Scientist: The target is a bacterial carboxymuconolactone decarboxylase-like domain-containing protein: MGGQAVMEKLYGKEYADTVIKRLNDLNPEFARIALEIGYDQFWARSVLSTREKSLLTIAALIAQGREEQTKIHMRGFLESGGKLIELEEALLHLIVYCGFPASMTAFTHLNAVKTDMGL

The starting binder is a nanobody, numbered sequentially along its chain: QVKLEESGGGLVQAGRSLRLSCAASEHLSKFWIIGWFRQAPGKERESVAVILTLEDYASYADSVKGRFTISRDNAKKTLYLQMNSLKPEDTAVYYCAASKSRRDDFKSWGQGTQVTVSS

Here is the predicted structure of the unmutated complex.
Amino acid sequence: MGGQAVMEKLYGKEYADTVIKRLNDLNPEFARIALEIGYDQFWARSVLSTREKSLLTIAALIAQGREEQTKIHMRGFLESGGKLIELEEALLHLIVYCGFPASMTAFTHLNAVKTDMGL
Amino acid sequence: QVKLEESGGGLVQAGRSLRLSCAASEHLSKFWIIGWFRQAPGKERESVAVILTLEDYASYADSVKGRFTISRDNAKKTLYLQMNSLKPEDTAVYYCAASKSRRDDFKSWGQGTQVTVSS
Repeated sequence: MGGQAVMEKLYGKEYADTVIKRLNDLNPEFARIALEIGYDQFWARSVLSTREKSLLTIAALIAQGREEQTKIHMRGFLESGGKLIELEEALLHLIVYCGFPASMTAFTHLNAVKTDMGL
Repeated sequence: QVKLEESGGGLVQAGRSLRLSCAASEHLSKFWIIGWFRQAPGKERESVAVILTLEDYASYADSVKGRFTISRDNAKKTLYLQMNSLKPEDTAVYYCAASKSRRDDFKSWGQGTQVTVSS
């Protein structure tokens, strides 16, 4: 399954196509690597569930301070069946490993996502 | 239910401009992707311009790049399409459409507004 096909299965065709256009606008080689390595090779792997990979991705993004990507993946987690309480517990857990400021910022991002989703 | 309502269509001479509006029943931030589609008589519906709402990234069909601009006013829950240098080939029914969830793939549609460009 190629990287574009993996994205289409995860996100639907129109959203996937638009994200791919955005990646190519940044840099075609970056887009190729994202599709061929990120999606085709890592998101397609099955030992960890998509939910487990999503939580790992969110944690890494929080540690890096990536507001936009953190919000995107938080919303994706919730829309794919992840529970709000699970995400809140993950953020509390991250206090020990990322510190209070990073977790506080992450809760701010989660609250924005909750508002956008009408939770 | 998400409600989308287009307005601003009409008859216009080639080379002139027209601005379409789409009023949404919800804040635009609640959609993963929202945009404009069009369908000319006897043709398949095609994407014209879309916005990835969280990324704030606009993508355009090649046929309209440089002539059309998609924009939004989140406070008014309104999406716009500014159409400049109109051509007879732009004649179509224009629809506003949105995906509320990532895998929704544009399941929310407006009723459409007719744009007719005379030569």

How does it sit?

Colleague: Across a mostly helical surface. In CDR1, W32 lies against target Y15, I72, R75, G76 and E79. In CDR2, L52, L54, E55 and Y57 cover a patch that includes target Y15, T18, R22, D25 and I72. CDR3 reaches target Y11, E14 and E79. Structures and outcomes alike are in silico predictions, a model's assessment of the interface rather than measurements.

Scientist: What does S29Y/D105Q do?

Colleague: It is predicted to be harmless, and the starting design remains the current lead. In CDR1, Y29 keeps the backbone hydrogen bond to target R75 but trades serine's hydrogen bond to target D116 for packing. In CDR3, Q105 only grazes the target, as the aspartate does.

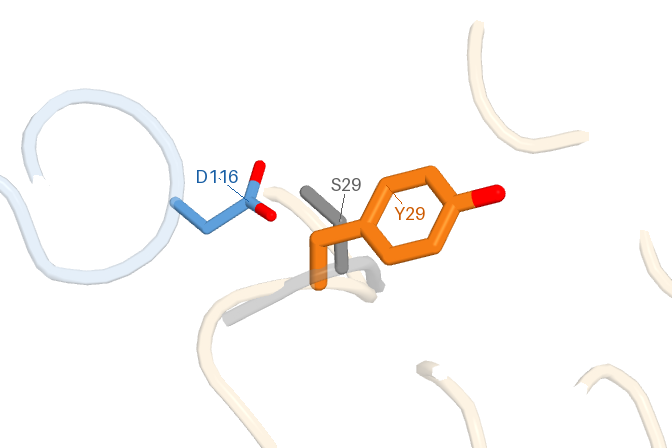
S29Y beside target D116, with the old side chain gray, the new one orange and target residues blue. In every panel, a dashed line is a polar contact in that particular model; the description keeps to bonds found in a majority of the models.

Scientist: And Y57D, in CDR2?

Colleague: Predicted affinity falls sharply, and no reliable pose emerges. Y57 packs against target T18, R22 and D25 and hydrogen-bonds to D25. Aspartate probably cannot span that patch, and it would bring a negative charge toward the target's own aspartate.

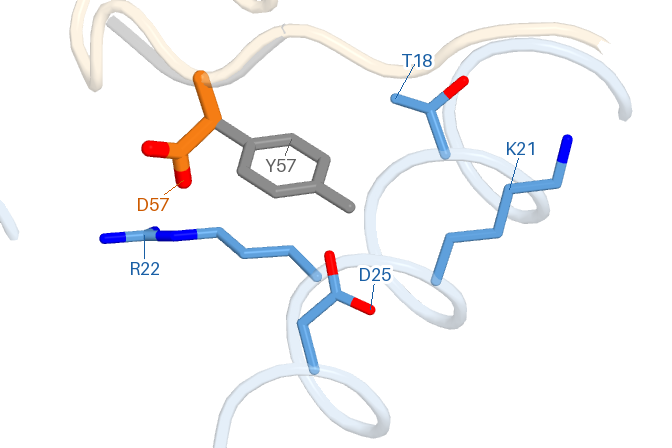
Y57D laid onto the earlier pose, near target T18, K21, R22 and D25.

Scientist: What about S29G/D105K?

Colleague: It underperforms badly in silico, with no dependable pose. Glycine removes the side chain that bonds to target D116, while lysine reverses a charge near target K13 and E14. This design alone cannot tell us which matters.

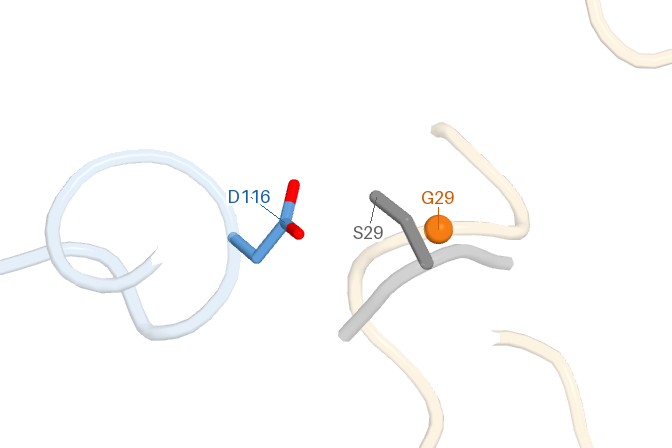
S29G near target D116.

Scientist: How does F31W/K100V fare?

Colleague: Predicted affinity is about level, so the current lead stands. CDR1 position 31 only brushes target R75 with either ring. In CDR3, V100 lacks the lysine's backbone hydrogen bond to R75, while binder K30 gains a backbone bond with target D116. Both mutated positions seem peripheral.

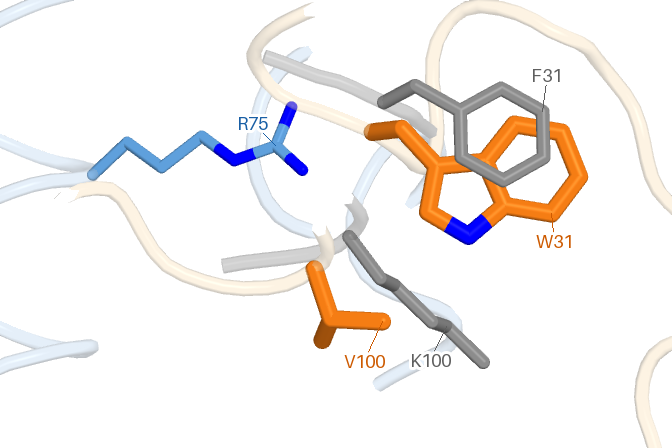
K100V and F31W beside target R75.

Scientist: And S29G by itself?

Colleague: It outperforms the start in silico and becomes the current lead. G29 gives up the bond to target D116 but keeps its backbone bond to R75. Elsewhere, binder D105 settles against target K13 and E14, hydrogen-bonding to the K13 backbone. Glycine's flexibility may let the nanobody seat differently. This also implicates D105K in the earlier pair's poor showing.

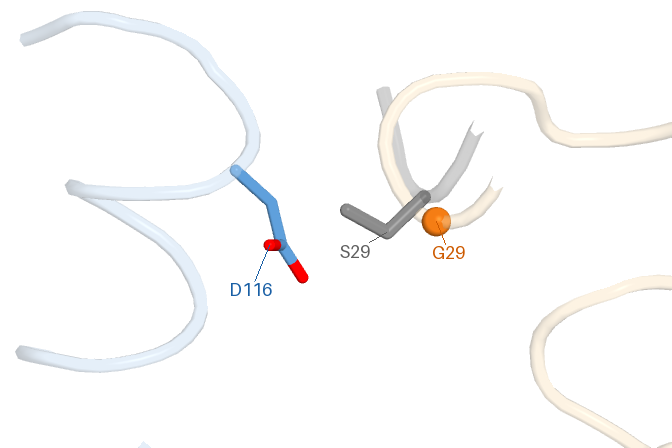
S29G as a single mutation, next to target D116.

Scientist: What happens with Y57Q/S101K?

Colleague: The pair is predicted to be very harmful, leaving no trustworthy pose. In the current lead, Y57 hydrogen-bonds to target D25 and the R22 backbone, while S101 in CDR3 hardly meets target E79. Glutamine can hydrogen-bond but has no broad ring for packing. Given Y57D, I suspect that loss, though the mutations are not separated.

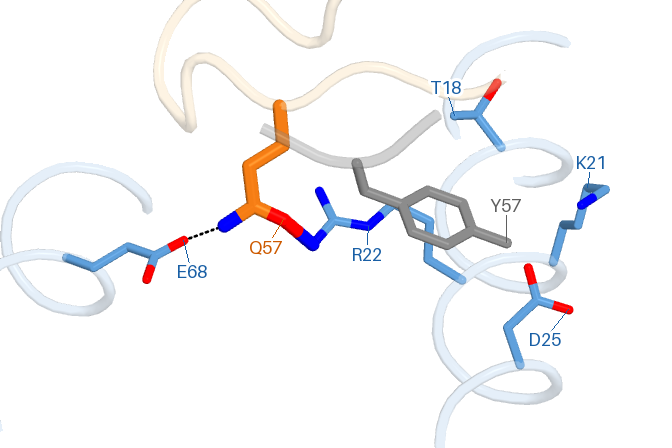
Y57Q among target T18, K21, R22 and D25.

Scientist: How about S59G/R103T?

Colleague: I expect a much weaker binder, and the model finds no convincing pose. S59 in CDR2 only skims target T18 and K21. R103 in CDR3 packs against target Y11 and G12 and hydrogen-bonds to the K9 backbone. Threonine may be too short for that, although glycine could also loosen CDR2.

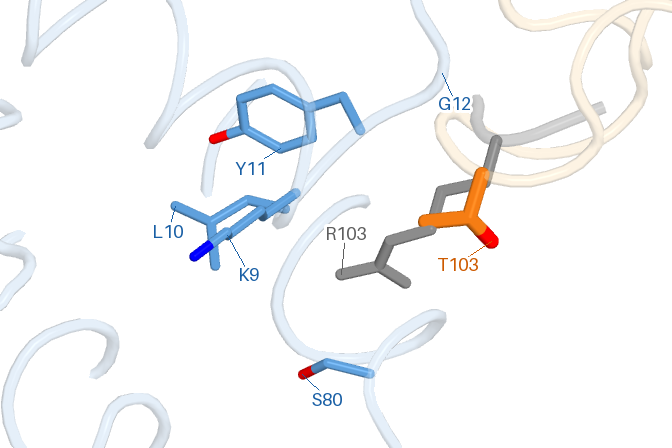
R103T near target K9, L10, Y11 and G12.

Scientist: What comes of W32E/E55W?

Colleague: A steep fall in predicted affinity, with the pose unresolved. W32 packs against target Y15, R75, G76 and E79 and hydrogen-bonds to E79, so glutamate replaces a large ring with an acid facing an acid. E55 hydrogen-bonds to target Y15 and lies against R22, E68 and I72, where tryptophan may not fit. Either could be enough.

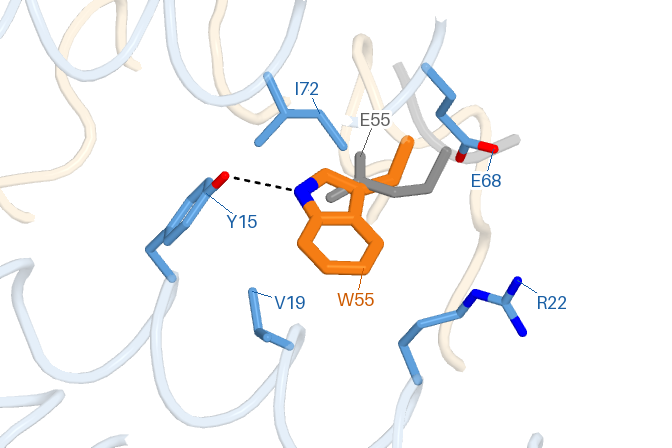
E55W amid target Y15, R22, E68 and I72.

Scientist: And L54N/R102M?

Colleague: That design underperforms heavily in silico and has no credible pose. Asparagine puts a polar group where L54 makes a hydrophobic contact with target I72. Methionine removes the charge of R102, which lies against target Y11 and Y15 and bonds to E79 through its backbone. I cannot divide the blame.

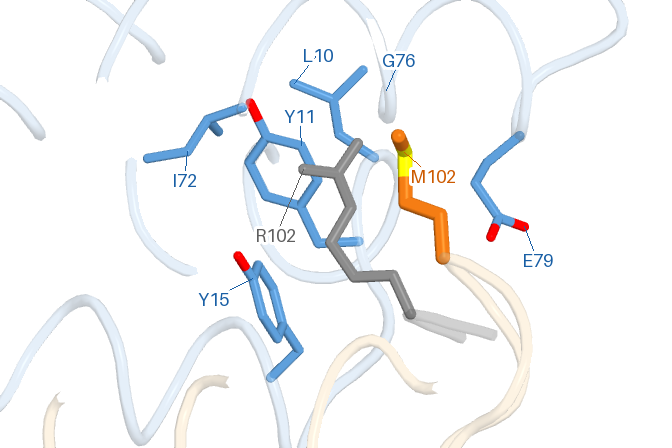
R102M near target Y11, Y15 and E79.

Scientist: What about I33V/F106L?

Colleague: It is expected to be a far weaker binder. CDR1 position 33 shifts from target T18 to E14 and Y15, and L106 in CDR3 still touches E14. Binder R102 loses its packing on target Y15, and R103 its packing on Y11. Two smaller side chains may support CDR3 less well.

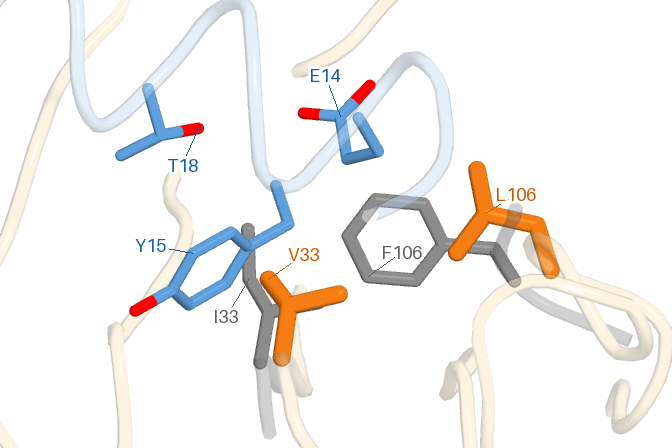
I33V and F106L beside target E14, Y15 and T18.

Scientist: How does K100R/S101R do?

Colleague: Predicted affinity rises, making this the current lead, with S29G retained. R100 remains at the fringe, but R101 now packs against target E79 and hydrogen-bonds to its backbone, where serine scarcely reaches. Binder R103 also gains contact with target L10. A long, positive side chain plausibly suits the acidic E79, though neither mutation appears alone.

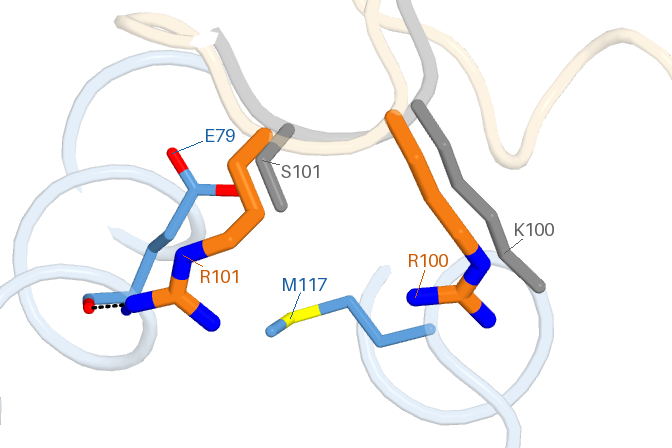
K100R and S101R near target E79 and M117.

Scientist: And Y57W/R100W?

Colleague: They are predicted to be severely harmful, and no firm pose results. R100 has only glancing contacts, whereas Y57 packs and hydrogen-bonds around target R22 and D25. Tryptophan is aromatic but bulkier and lacks the hydroxyl. The site may need tyrosine's particular shape and chemistry, although R100W could contribute.

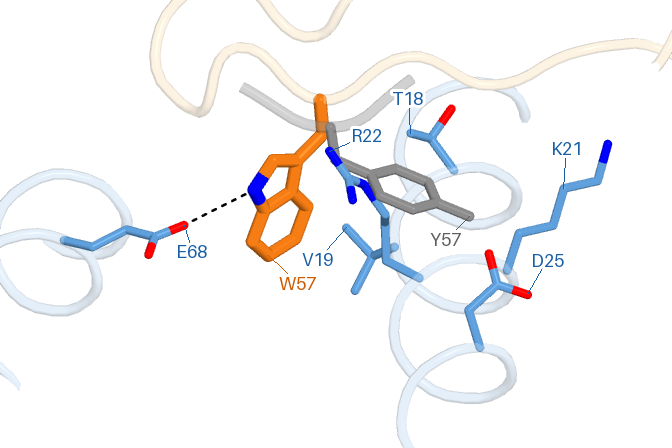
Y57W among target T18, K21, R22 and D25.

Scientist: What does R102Y do?

Colleague: It underperforms by a wide margin in silico. Tyrosine keeps the packing on target Y11 and Y15, adds L10, G76 and E79, and hydrogen-bonds to the L10 backbone. But the backbone bond to E79 goes, binder R101 stops packing on E79, and R103 stops packing on L10 and Y11. The ring seems to gain contacts at its neighbours' expense.

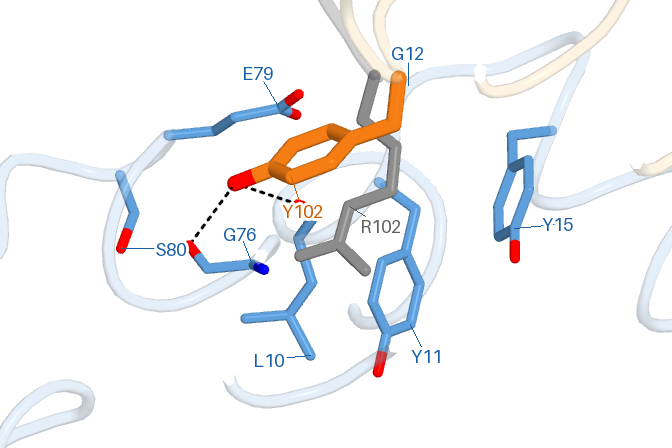
R102Y among target L10, Y11, Y15, G76 and E79.

Scientist: How about I33M/D105G?

Colleague: The pair is predicted to be helpful and joins the earlier gains in the current lead. M33 packs against target E14 and Y15 instead of T18. G105 gives up aspartate's bonds to the target K13 and E14 backbone, but binder R103 gains a backbone-to-backbone bond with Y11, and F106 a backbone bond to E14. Glycine may let CDR3 settle while methionine fills space nearby. Valine touches the same two residues, so those contacts alone do not explain the gain.

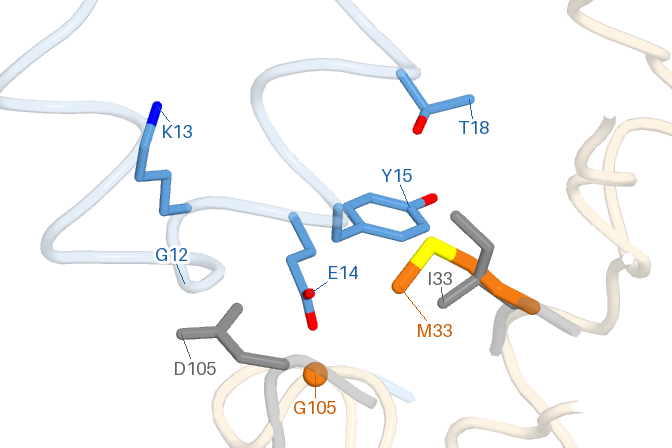
D105G and I33M near target G12, K13, E14, Y15 and T18.

Scientist: What happens with W32Y/V50R?

Colleague: Predicted affinity drops a long way. Y32 keeps most of tryptophan's contacts and bonds to the target R75 backbone, but loses G76. In CDR2, R50 forms a salt bridge with target E14 and a hydrogen bond to T18, which valine hardly touches. Binder F106 loses its bond to E14, perhaps through competition, but the contacts do not explain so large a drop.

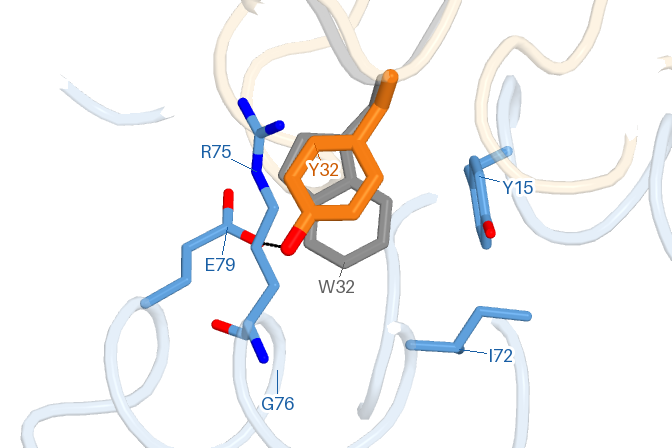
W32Y against target Y15, R75, G76 and E79.

Scientist: And L52I/R100T?

Colleague: It is expected to be a weaker binder than the current lead. I52 keeps target Y15 and T18 but loses V19, and binder E55 exchanges its hydrogen bond to Y15 for a salt bridge with R22. Position 100 stays marginal. Isoleucine's earlier branch may fit this hydrophobic patch less well, though R100T is not ruled out.

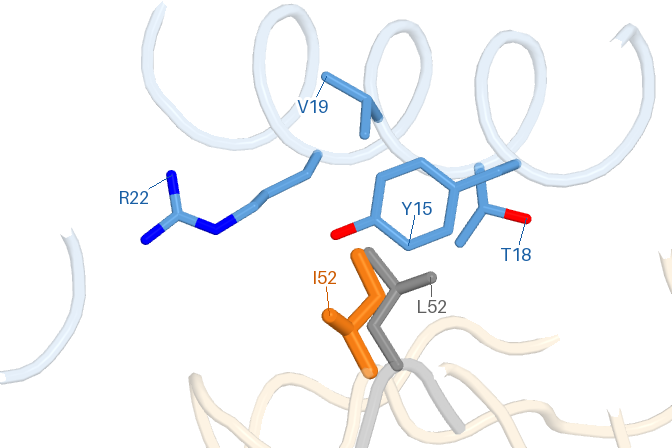
L52I beside target Y15, T18, V19 and R22.

Scientist: What about R102L?

Colleague: It underperforms in silico. Leucine preserves the packing on target Y11 and Y15 and the backbone bond to E79. Yet binder R101 loses its packing on E79, and R103 its backbone bond with Y11. As with tyrosine, the neighbours suffer, suggesting that arginine's length or charge helps position the loop.

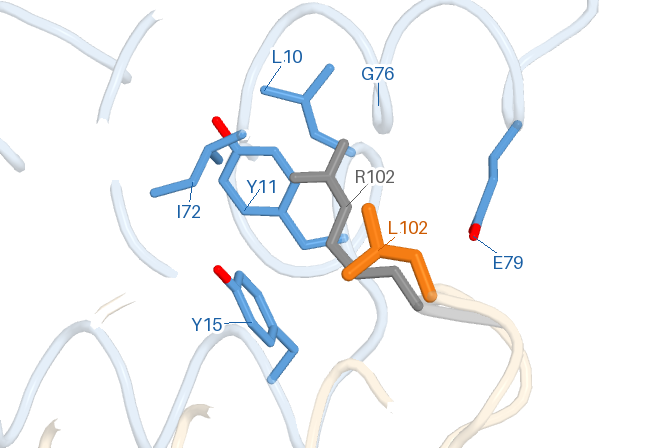
R102L near target Y11, Y15 and E79.

Scientist: Which design comes out best overall?

Colleague: The one carrying S29G/I33M/K100R/S101R/D105G, which far outperforms the start in silico and has a confidently predicted interface: QVKLEESGGGLVQAGRSLRLSCAASEHLGKFWMIGWFRQAPGKERESVAVILTLEDYASYADSVKGRFTISRDNAKKTLYLQMNSLKPEDTAVYYCAASRRRRDGFKSWGQGTQVTVSS

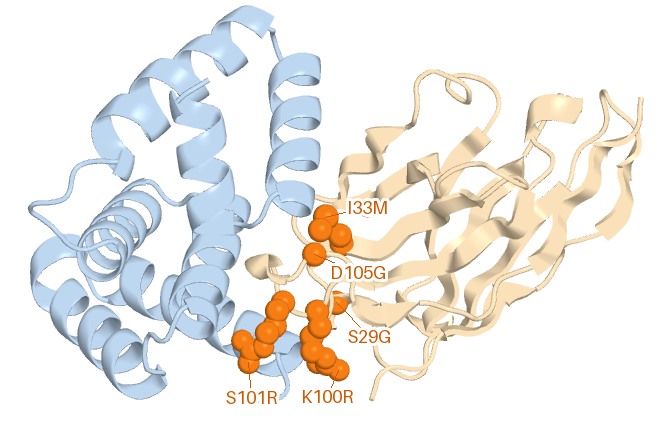
The final complex, with the target pale blue, the binder pale orange and side chains that differ from the start as orange spheres.

Scientist: So what does this target want from a binder?

Colleague: The predictions favor tyrosine at binder position 57, against target R22 and D25, and arginine at 102, against target Y11 and Y15. Single mutations support both. Paired mutations suggest keeping the large W32 ring by target R75 and E79, hydrophobic L52 and L54 on target V19 and I72 respectively, E55 bonded to target Y15, and long R103 and aromatic F106 along target K9 to E14.

They also favor glycine at binder position 29 and, as pairs, arginines at 100 and 101 near target E79, and methionine at 33 with glycine at 105. They argue against an acid at 57, lysine at 105, and tyrosine or leucine at 102. An added contact or salt bridge is not enough in these models, especially when neighbouring residues lose their hold.